# Side-chain swaps in a nanobody against RelE

The target was the addiction module toxin RelE from Bacteroidales.

Target sequence: MSKKVKIEPVRSSESASLYTIIFEDGDMSEFAKFLNRFKDNGKLQRDYQLILYALQKILENGVQERYFRPEGKYADRVCALPIDSGKLRLYCLRISDKILILGNGGIKQTKTYNENQELNGYVMDLQKFDALLKAAEKEGSIIVEETVLNGITDKTFEL

Starting nanobody, numbered sequentially along the chain: EVQLVESGGGVVQPGGSLRLSCAASGSIFSRSIMAWYRQAPGKQRELVALILALGLSDSADSVKGRFTISRVNAKDTVYLQMNSLRPEDTALYYCYMFDWSNSYYGDYWGQGTLVTVSS

In silico complex, binder last:
């Protein structure tokens, strides 16, 4: 059974726009799920703050490649924050120097099987979504213009 | 409702110092990002410095080494220590607060405090 997803705005500046995705059967966007899970986690507060710091730097300076970990090999735009070592990862799509789509994330260096499968799931969802987004860009139904994704209103993607 | 009240602006000679304060009320201050922005006449508003809830901070290159942002969470207050002031630092300085933990919240801005650096 396919999952339907939409793009939702998060924040914009003169230098960058942040978006996220929301699954139709979910109550919260993927980025909101990440924030809600970690905002009050005392053990991970420094790691959480490093991700928030990276997002602030992106809003001030643009979606610069140097802010992201060089994760994996790919024909896709999936990347992870933060570049610094630490326990938390936030997975994203770097669309351009001015547009970032935020996904979900979690604890990278855990030993638990379930948490590793959870992170792989977040990456795979973004990879599937990125393939659909690239197709939409090619056909012109989504247009990347400076800090704006045009065409996202009422558009759904079938994963 | 969140309110941000700036104080400490004024007229100072080049090379002088000022300390700006911003007190938050009705707020989620202790988990928020706090910042100072400034706007000179005819220019766009620009970030001067920011500070995260746990104290990690950064400053614009134009003020690095001269301005220091700090916060005291027990007082719900953020500060900007401004040293070695120059005429180009003349601007209206705004306090800014944002909480990433609630993506439905808007930004909060103070009304500004004027800093004038002149002989």
């Amino acid at each position: 059974m396919s999952k339907k997803v939409k793009i939702e705005p998060v924040r914009s500046s003169e230098s960058a726009s942040l978006y996220t995705i929301i699954f139709e059967d979910g109550d919260m966007s993927e980025f909101a799920k990440f924030l809600n899970r970690f905002k009050d986690n005392g053990k991970l507060q420094r790691d959480y703050q490093l991700i928030l710091y990276a997002l602030q730097k992106i809003l001030e300076n643009g979606v610069q490649e140097r802010y992201f970990r060089p994760e994996g090999k790919y024909a896709d735009r999936v990347c992870a924050l933060p570049i610094d070592s630490g326990k938390l990862r936030l997975y994203c799509l770097r669309i351009s120097d001015k547009i970032l789509i935020l996904g979900n994330g979690g604890i990278k260096q855990t030993k638990t099987y379930n948490e590793n499968q959870e992170l792989n799931g977040y990456v795979m969802d973004l990879q599937k979504f990125d393939a659909l987004l690239k197709a939409a860009e090619k056909e012109g139904s989504i247009i990347v213009e400076e800090t704006v994704l045009n065409g996202i209103t009422d558009k759904t993607f079938e994963l | 409702e969140v309110q941000l009240v700036e104080s400490g602006g004024g007229v100072v000679q080049p090379g002088g110092s000022l300390r700006l304060s911003c007190a938050a009320s009705g707020s989620i201050f202790s988990r928020s990002i706090m910042a100072w922005y400034r706007q000179a006449p005819g220019k766009q508003r620009e970030l001067v410095a920011l500070i995260l809830a746990l104290g990690l901070s950064d400053s614009a290159d134009s003020v690095k080494g001269r301005f220091t942002i700090s916060r005291v969470n027990a007082k719900d207050t953020v500060y900007l220590q401004m040293n070695s002031l120059r005429p180009e630092d003349t601007a209206l300085y705004y306090c800014y607060m944002f909480d990433w933990s609630n993506s439905y919240y808007g930004d909060y801005w103070g009304q500004g405090t004027l800093v004038t650096v002149s002989s």

All structures and binding changes here were computed predictions, not laboratory measurements.

## 1. Leu52Gln

Swapping the binder's leucine 52 to glutamine in CDR2 was predicted to weaken binding. Leucine had rested against target Gln49 and Tyr53, whereas glutamine only grazed them, and binder Asp58 lost its hydrogen bond to Tyr53. A polar amide probably suited this aromatic surface less well. The starting design remained the baseline.

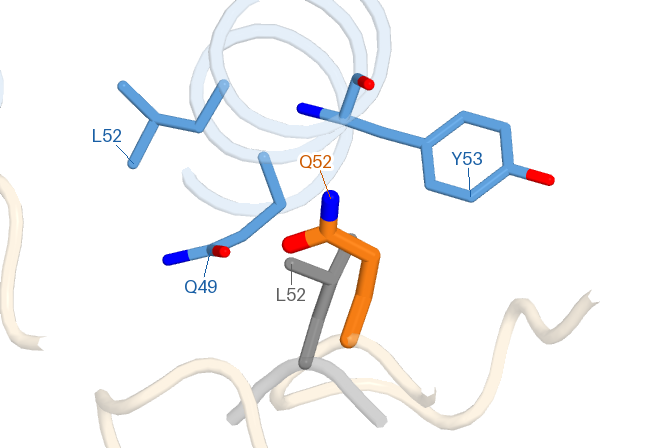
Leucine 52 to glutamine, with the old side chain gray, the new one orange, and target Gln49, Leu52 and Tyr53 blue. Only one of the repeated predictions is pictured each time, with dashes for its possible hydrogen bonds; the description keeps to bonds found in a majority of the models.

## 2. Leu52Met

Changing the same leucine 52 to methionine was predicted to boost binding. Methionine kept the contact with target Tyr53 and exchanged Gln49 for the target's own Leu52. Its longer, flexible side chain apparently reached a better hydrophobic partner. This design became the baseline.

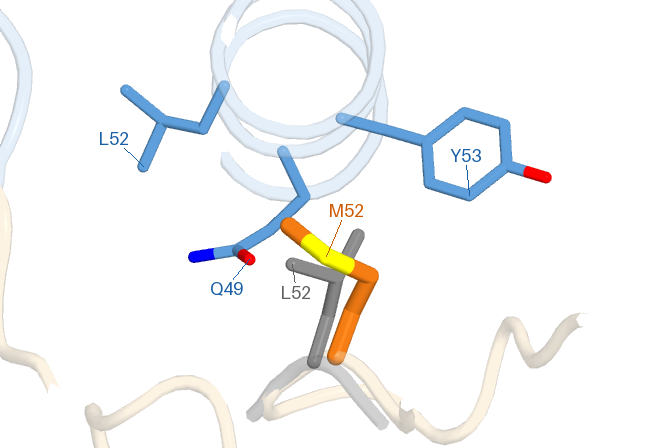
Leucine 52 to methionine, beside target Gln49, Leu52 and Tyr53.

## 3. Arg31Val

With arginine 31 to valine in CDR1, predicted binding was reduced. Arginine had only brushed target Gln49, and valine made no lasting contact. Binder Trp100 also lost its packing against target Gln56, but such small changes did not clearly explain the result. Arg31 stayed.

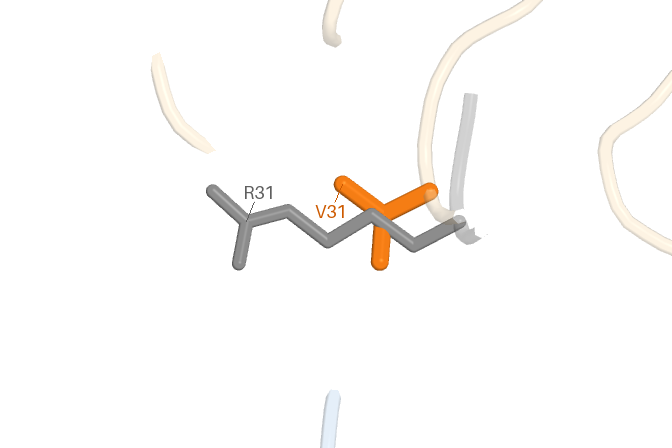
Arginine 31 to valine, with no target residue near enough to draw.

## 4. Met52Pro

The CDR2 swap of methionine 52 to proline was predicted to diminish binding. Proline held target Tyr53 but lost target Leu52. Binder Leu56 came off Tyr53, and binder Trp100 off target Arg11 and Gln56, although binder Leu50 and Ala53 gained contacts with target Gln56 and Gln49, respectively. The rigid ring may have disturbed the loop as well as shortening the reach. The baseline stood.

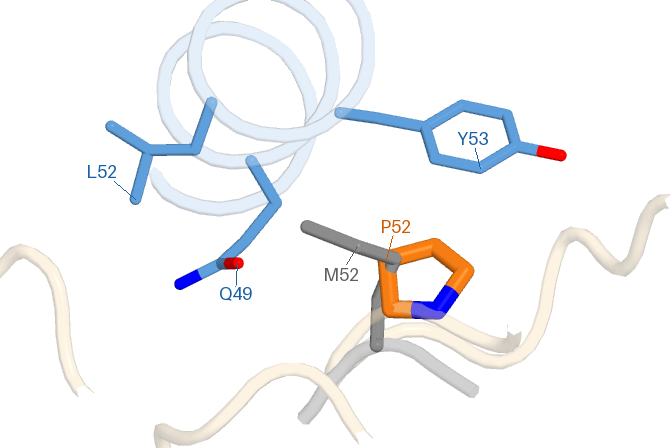
Methionine 52 to proline, near target Gln49, Leu52 and Tyr53.

## 5. Ser101Leu

Serine 101 to leucine in CDR3 left predicted binding essentially unchanged. Serine had touched target Lys39 and hydrogen-bonded to Tyr48. Leucine gave up that bond and lay against target Leu35, Asn36 and Lys39, while binder Trp100 traded target Gln56 for Leu35. Added packing may have offset the losses. The swap was not kept.

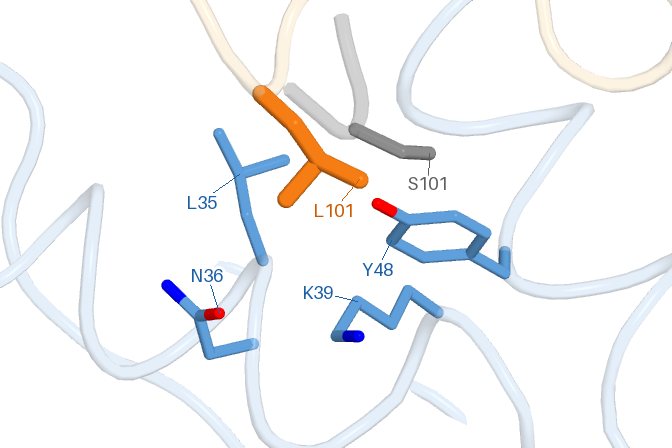
Serine 101 to leucine, with target Leu35, Asn36, Lys39 and Tyr48.

## 6. Met52Trp and Phe98Tyr

This design combined methionine 52 to tryptophan in CDR2 with phenylalanine 98 to tyrosine in CDR3, and predicted binding was greatly reduced. Methionine had contacted target Leu52 and Tyr53, and phenylalanine target Arg11. The new complex could not be placed reliably, so its contacts offered no explanation and neither swap could be singled out. Both were dropped.

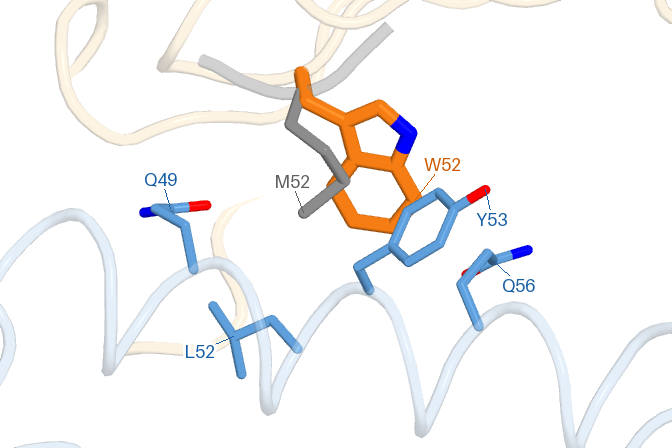
Methionine 52 to tryptophan, with target Gln49, Leu52, Tyr53 and Gln56.

## 7. Asp107Glu

After aspartate 107 to glutamate in CDR3, predicted binding was about the same. The salt bridge to target Arg11 faded to a glancing contact, and binder Trp100 lost its packing on target Gln56. The bridge therefore seemed dispensable, at least with a negative charge still nearby. The baseline kept Asp107.

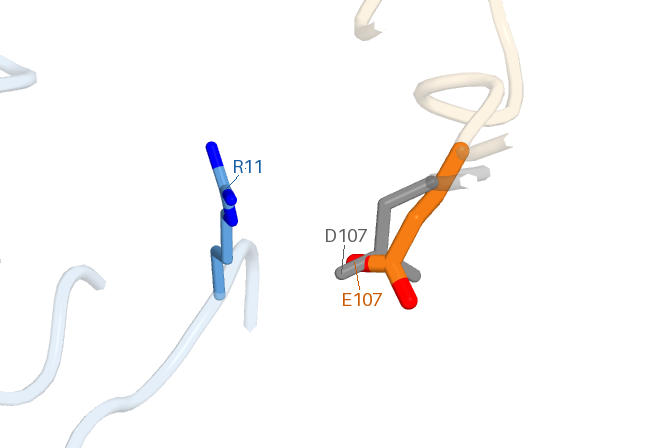
Aspartate 107 to glutamate, beside target Arg11.

## 8. Ser57Asn and Tyr105Leu

Together, serine 57 to asparagine in CDR2 and tyrosine 105 to leucine in CDR3 were predicted to strengthen binding. Position 57 skimmed target Tyr53 both before and after, while position 105 lost its contact with target Val10. These contacts did not explain the gain, and neither swap was tried alone. Both entered the baseline.

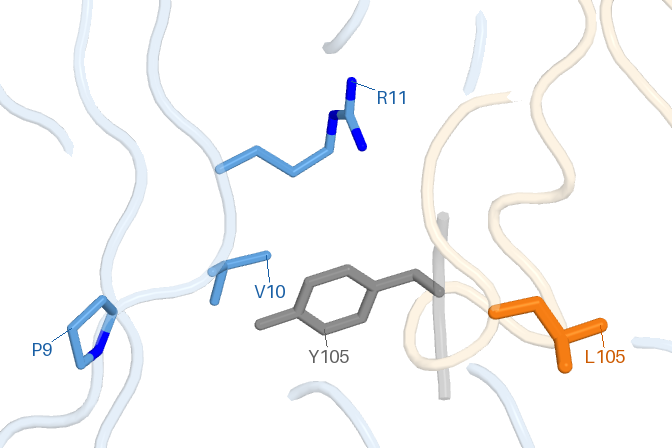
Tyrosine 105 to leucine, near target Pro9, Val10 and Arg11.

## 9. Met52Val and Asp107Gln

Pairing the binder's methionine 52 to valine with aspartate 107 to glutamine was predicted to weaken binding. The shorter valine reached target Tyr53 but not target Leu52, which binder Ile33 now touched. Neutral glutamine replaced the salt bridge to target Arg11 with a faint contact. Either loss could have mattered, and the pair was set aside.

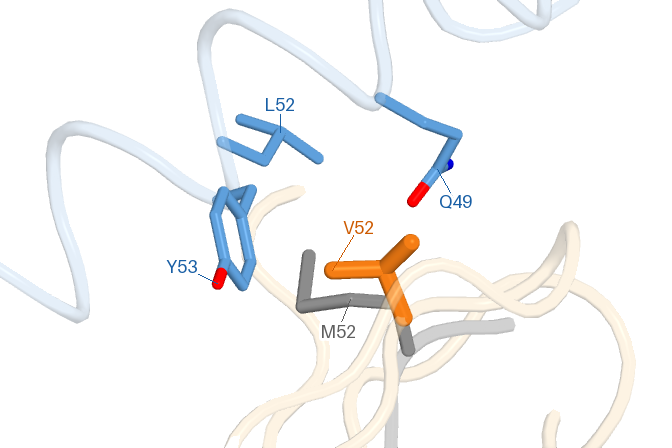
Methionine 52 to valine, beside target Gln49, Leu52 and Tyr53.

## 10. Met52Leu and Leu56Pro

Two CDR2 swaps, methionine 52 to leucine and leucine 56 to proline, were predicted to diminish binding sharply. Position 52 went back from target Leu52 to Gln49, and position 56 lost its hold on target Tyr53. Binder Leu54 left Gln49, though binder Asp58 regained its hydrogen bond to Tyr53. Undoing design 2 probably cost something, and proline may have added to it. Neither was kept.

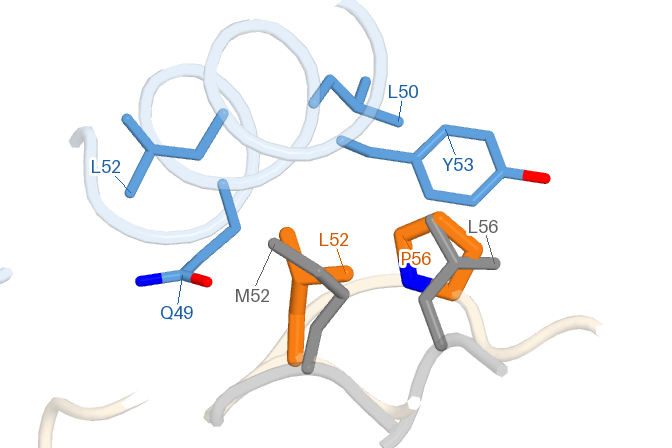
Methionine 52 to leucine and leucine 56 to proline, with target Gln49, Leu50, Leu52 and Tyr53.

## 11. Asp58Pro

Aspartate 58 to proline in CDR2 greatly reduced predicted binding. Proline leaned on target Tyr53 but could not replace the salt bridge to target Lys57. Binder Leu47 and Leu50 also lost contact with target Glu60 and Tyr53, respectively. Both the missing charge and a constrained backbone plausibly contributed. Asp58 stayed.

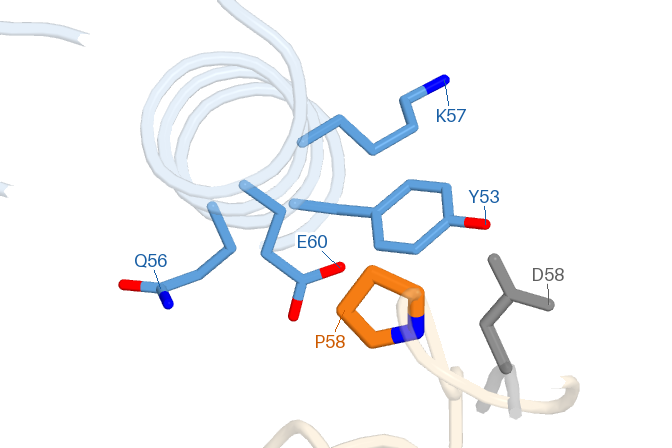
Aspartate 58 to proline, near target Tyr53, Gln56, Lys57 and Glu60.

## 12. Leu50Met and Asp107Gly

Leucine 50 to methionine in CDR2, combined with aspartate 107 to glycine in CDR3, was predicted to weaken binding substantially. Methionine added target Gln56 to the existing Tyr53 contact, while glycine lost the bridge to target Arg11.

The nanobody also shifted. Its Arg31 and Tyr37 formed hydrogen bonds to target Gln49 and Gln56, respectively, but its Met52 came off target Leu52 and its Leu54 off target Gln45. The new contacts apparently did not compensate, and the cause could not be assigned to one swap. The baseline stood.

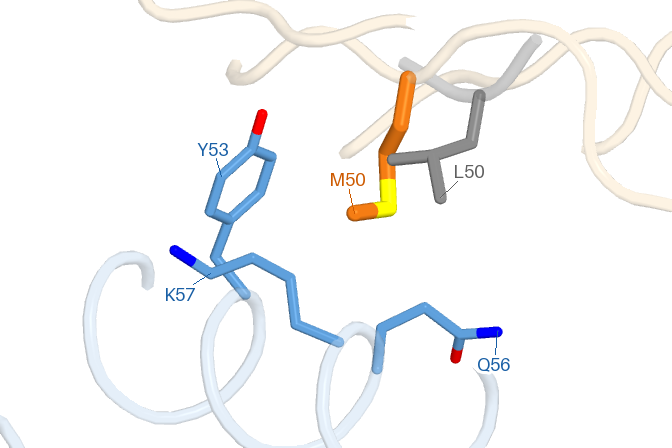
Leucine 50 to methionine, with target Tyr53, Gln56 and Lys57.

## 13. Leu50Phe

With leucine 50 to phenylalanine in CDR2, predicted binding was improved. Leucine had rested on target Tyr53, whereas the ring spanned Tyr53, Gln56 and Lys57, and binder Asp58 gained packing against Lys57. A broad aromatic face seemed to cover this stretch of helix better. This design became the baseline.

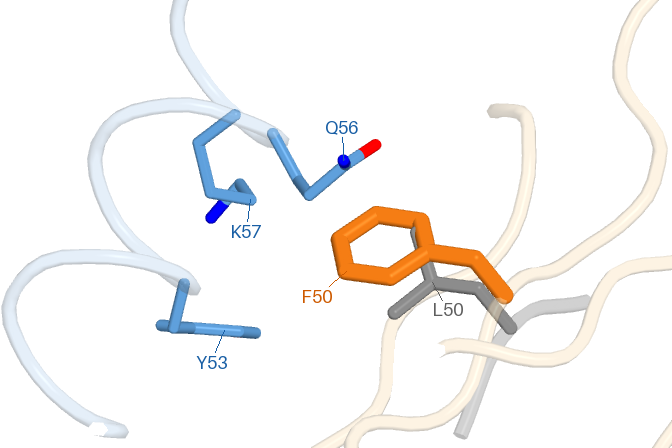
Leucine 50 to phenylalanine, beside target Tyr53, Gln56 and Lys57.

## 14. Ser101Pro

Swapping serine 101 to proline in CDR3 made little difference to predicted binding. Proline kept target Lys39 but lost the hydrogen bond to target Tyr48. Binder Trp100 gained target Leu35, while binder Arg31 came near the like-charged Lys39. As in design 5, the hydrogen bond appeared replaceable. Serine was retained.

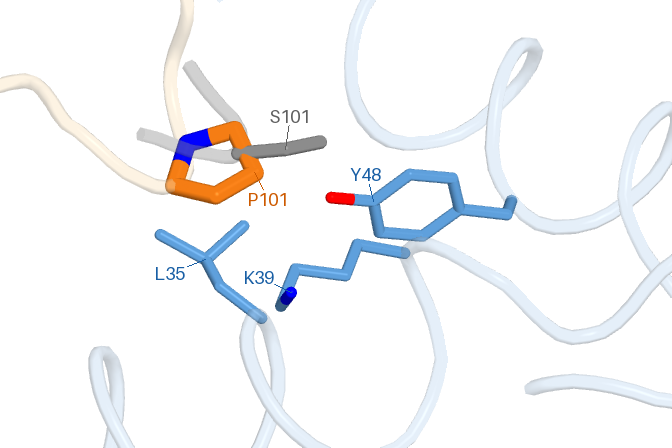
Serine 101 to proline, near target Leu35, Lys39 and Tyr48.

## 15. Leu54Phe

Leucine 54 to phenylalanine in CDR2 was predicted to diminish binding. Both side chains lay against target Gln45 and Gln49, so the contacts left the decline unexplained. The larger ring may have fitted these polar helix residues less comfortably. Leu54 stayed.

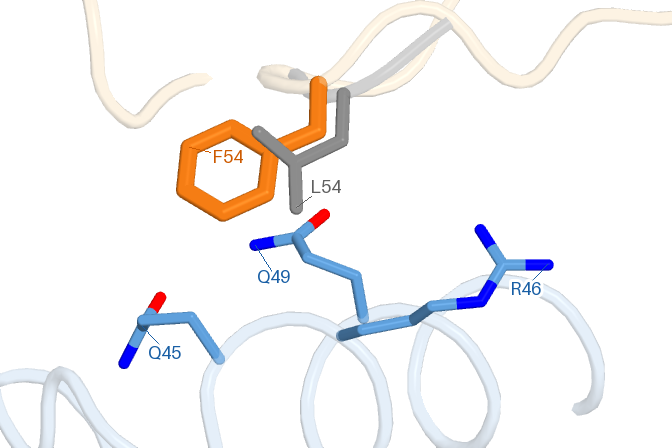
Leucine 54 to phenylalanine, with target Gln45, Arg46 and Gln49.

## 16. Trp100Ala

After tryptophan 100 to alanine in CDR3, predicted binding was severely reduced. Tryptophan had nestled among target Arg11, Leu18, Phe31, Leu52, Leu55, Gln56 and Leu59, whereas alanine met only Leu35. The nanobody shifted, its Ile33 moving from target Gln56 to Leu52 and Tyr53, its Phe50 losing Gln56 and its Leu47 losing Glu60. A methyl group presumably could not fill this largely hydrophobic pocket. The swap was dropped.

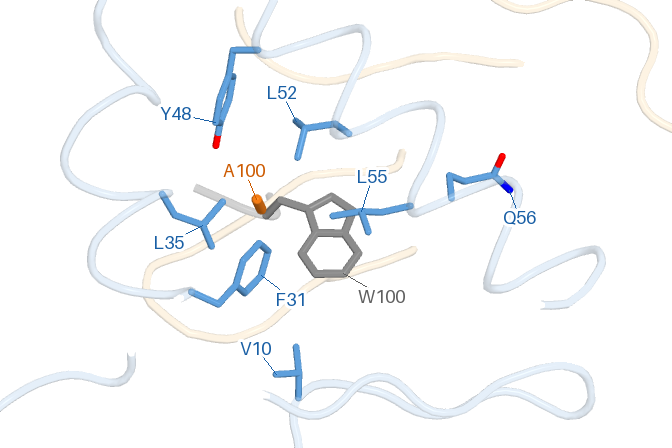
Tryptophan 100 to alanine, among target Val10, Phe31, Leu35, Tyr48, Leu52, Leu55 and Gln56.

## 17. Phe50Asp

The CDR2 swap of phenylalanine 50 to aspartate was predicted to weaken binding. Aspartate lost target Gln56 but formed a hydrogen bond to Tyr53 and a salt bridge to Lys57. Binder Asp58 lost its own bridge to that lysine, and binder Met52 slid from target Leu52 to Gln49. The new charge seemed to take over an existing partner while sacrificing aromatic packing. Phe50 stayed.

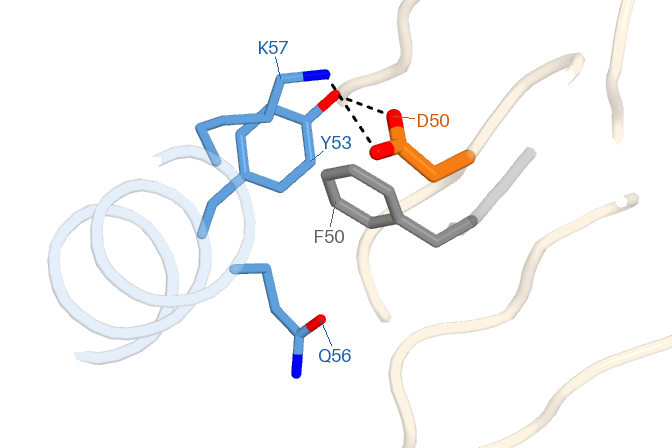
Phenylalanine 50 to aspartate, beside target Tyr53, Gln56 and Lys57.

## The resulting nanobody

Design 13 was the best overall, carrying leucine 50 to phenylalanine, leucine 52 to methionine, serine 57 to asparagine and tyrosine 105 to leucine. Its predicted binding was greatly improved over the start, and its interface was modelled with confidence.

Final sequence: EVQLVESGGGVVQPGGSLRLSCAASGSIFSRSIMAWYRQAPGKQRELVAFIMALGLNDSADSVKGRFTISRVNAKDTVYLQMNSLRPEDTALYYCYMFDWSNSYLGDYWGQGTLVTVSS

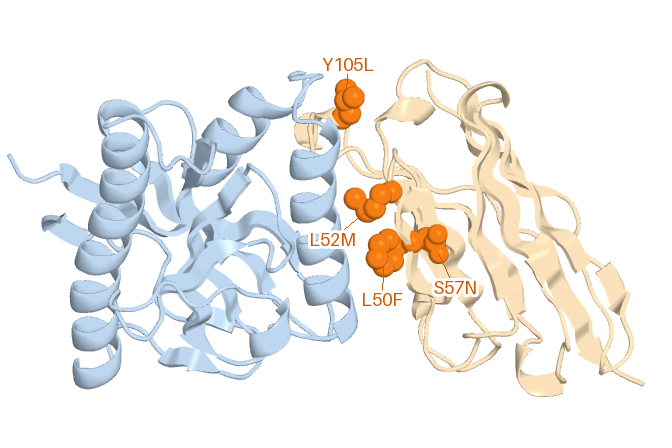
The final complex, with the target pale blue, the binder pale orange and the side chains that differ from the start as orange spheres.

## What this target wants from a binder

The predictions favored a large hydrophobic anchor, binder Trp100, in the pocket formed by the target's strands and helices. They also favored CDR2 packing around target Tyr53, with an aromatic ring at binder position 50 and a flexible methionine at 52 that reached target Leu52. Leucine was preferred to phenylalanine at 54, and binder Leu56 completed the patch.

Around this core, the favored design kept binder Asp58 paired with target Lys57, and binder Tyr96, Phe98 and Asp107 around target Arg11. Glutamate was tolerated at 107, and neutral residues there appeared only in paired swaps that reduced predicted binding. Position 101 accepted leucine or proline.

The predictions argued against shrinking Trp100, placing aspartate at 50, glutamine at 52 or valine at 31, and introducing proline at the CDR2 positions tried. New hydrogen bonds and salt bridges did not improve predicted binding when they came at the expense of existing packing.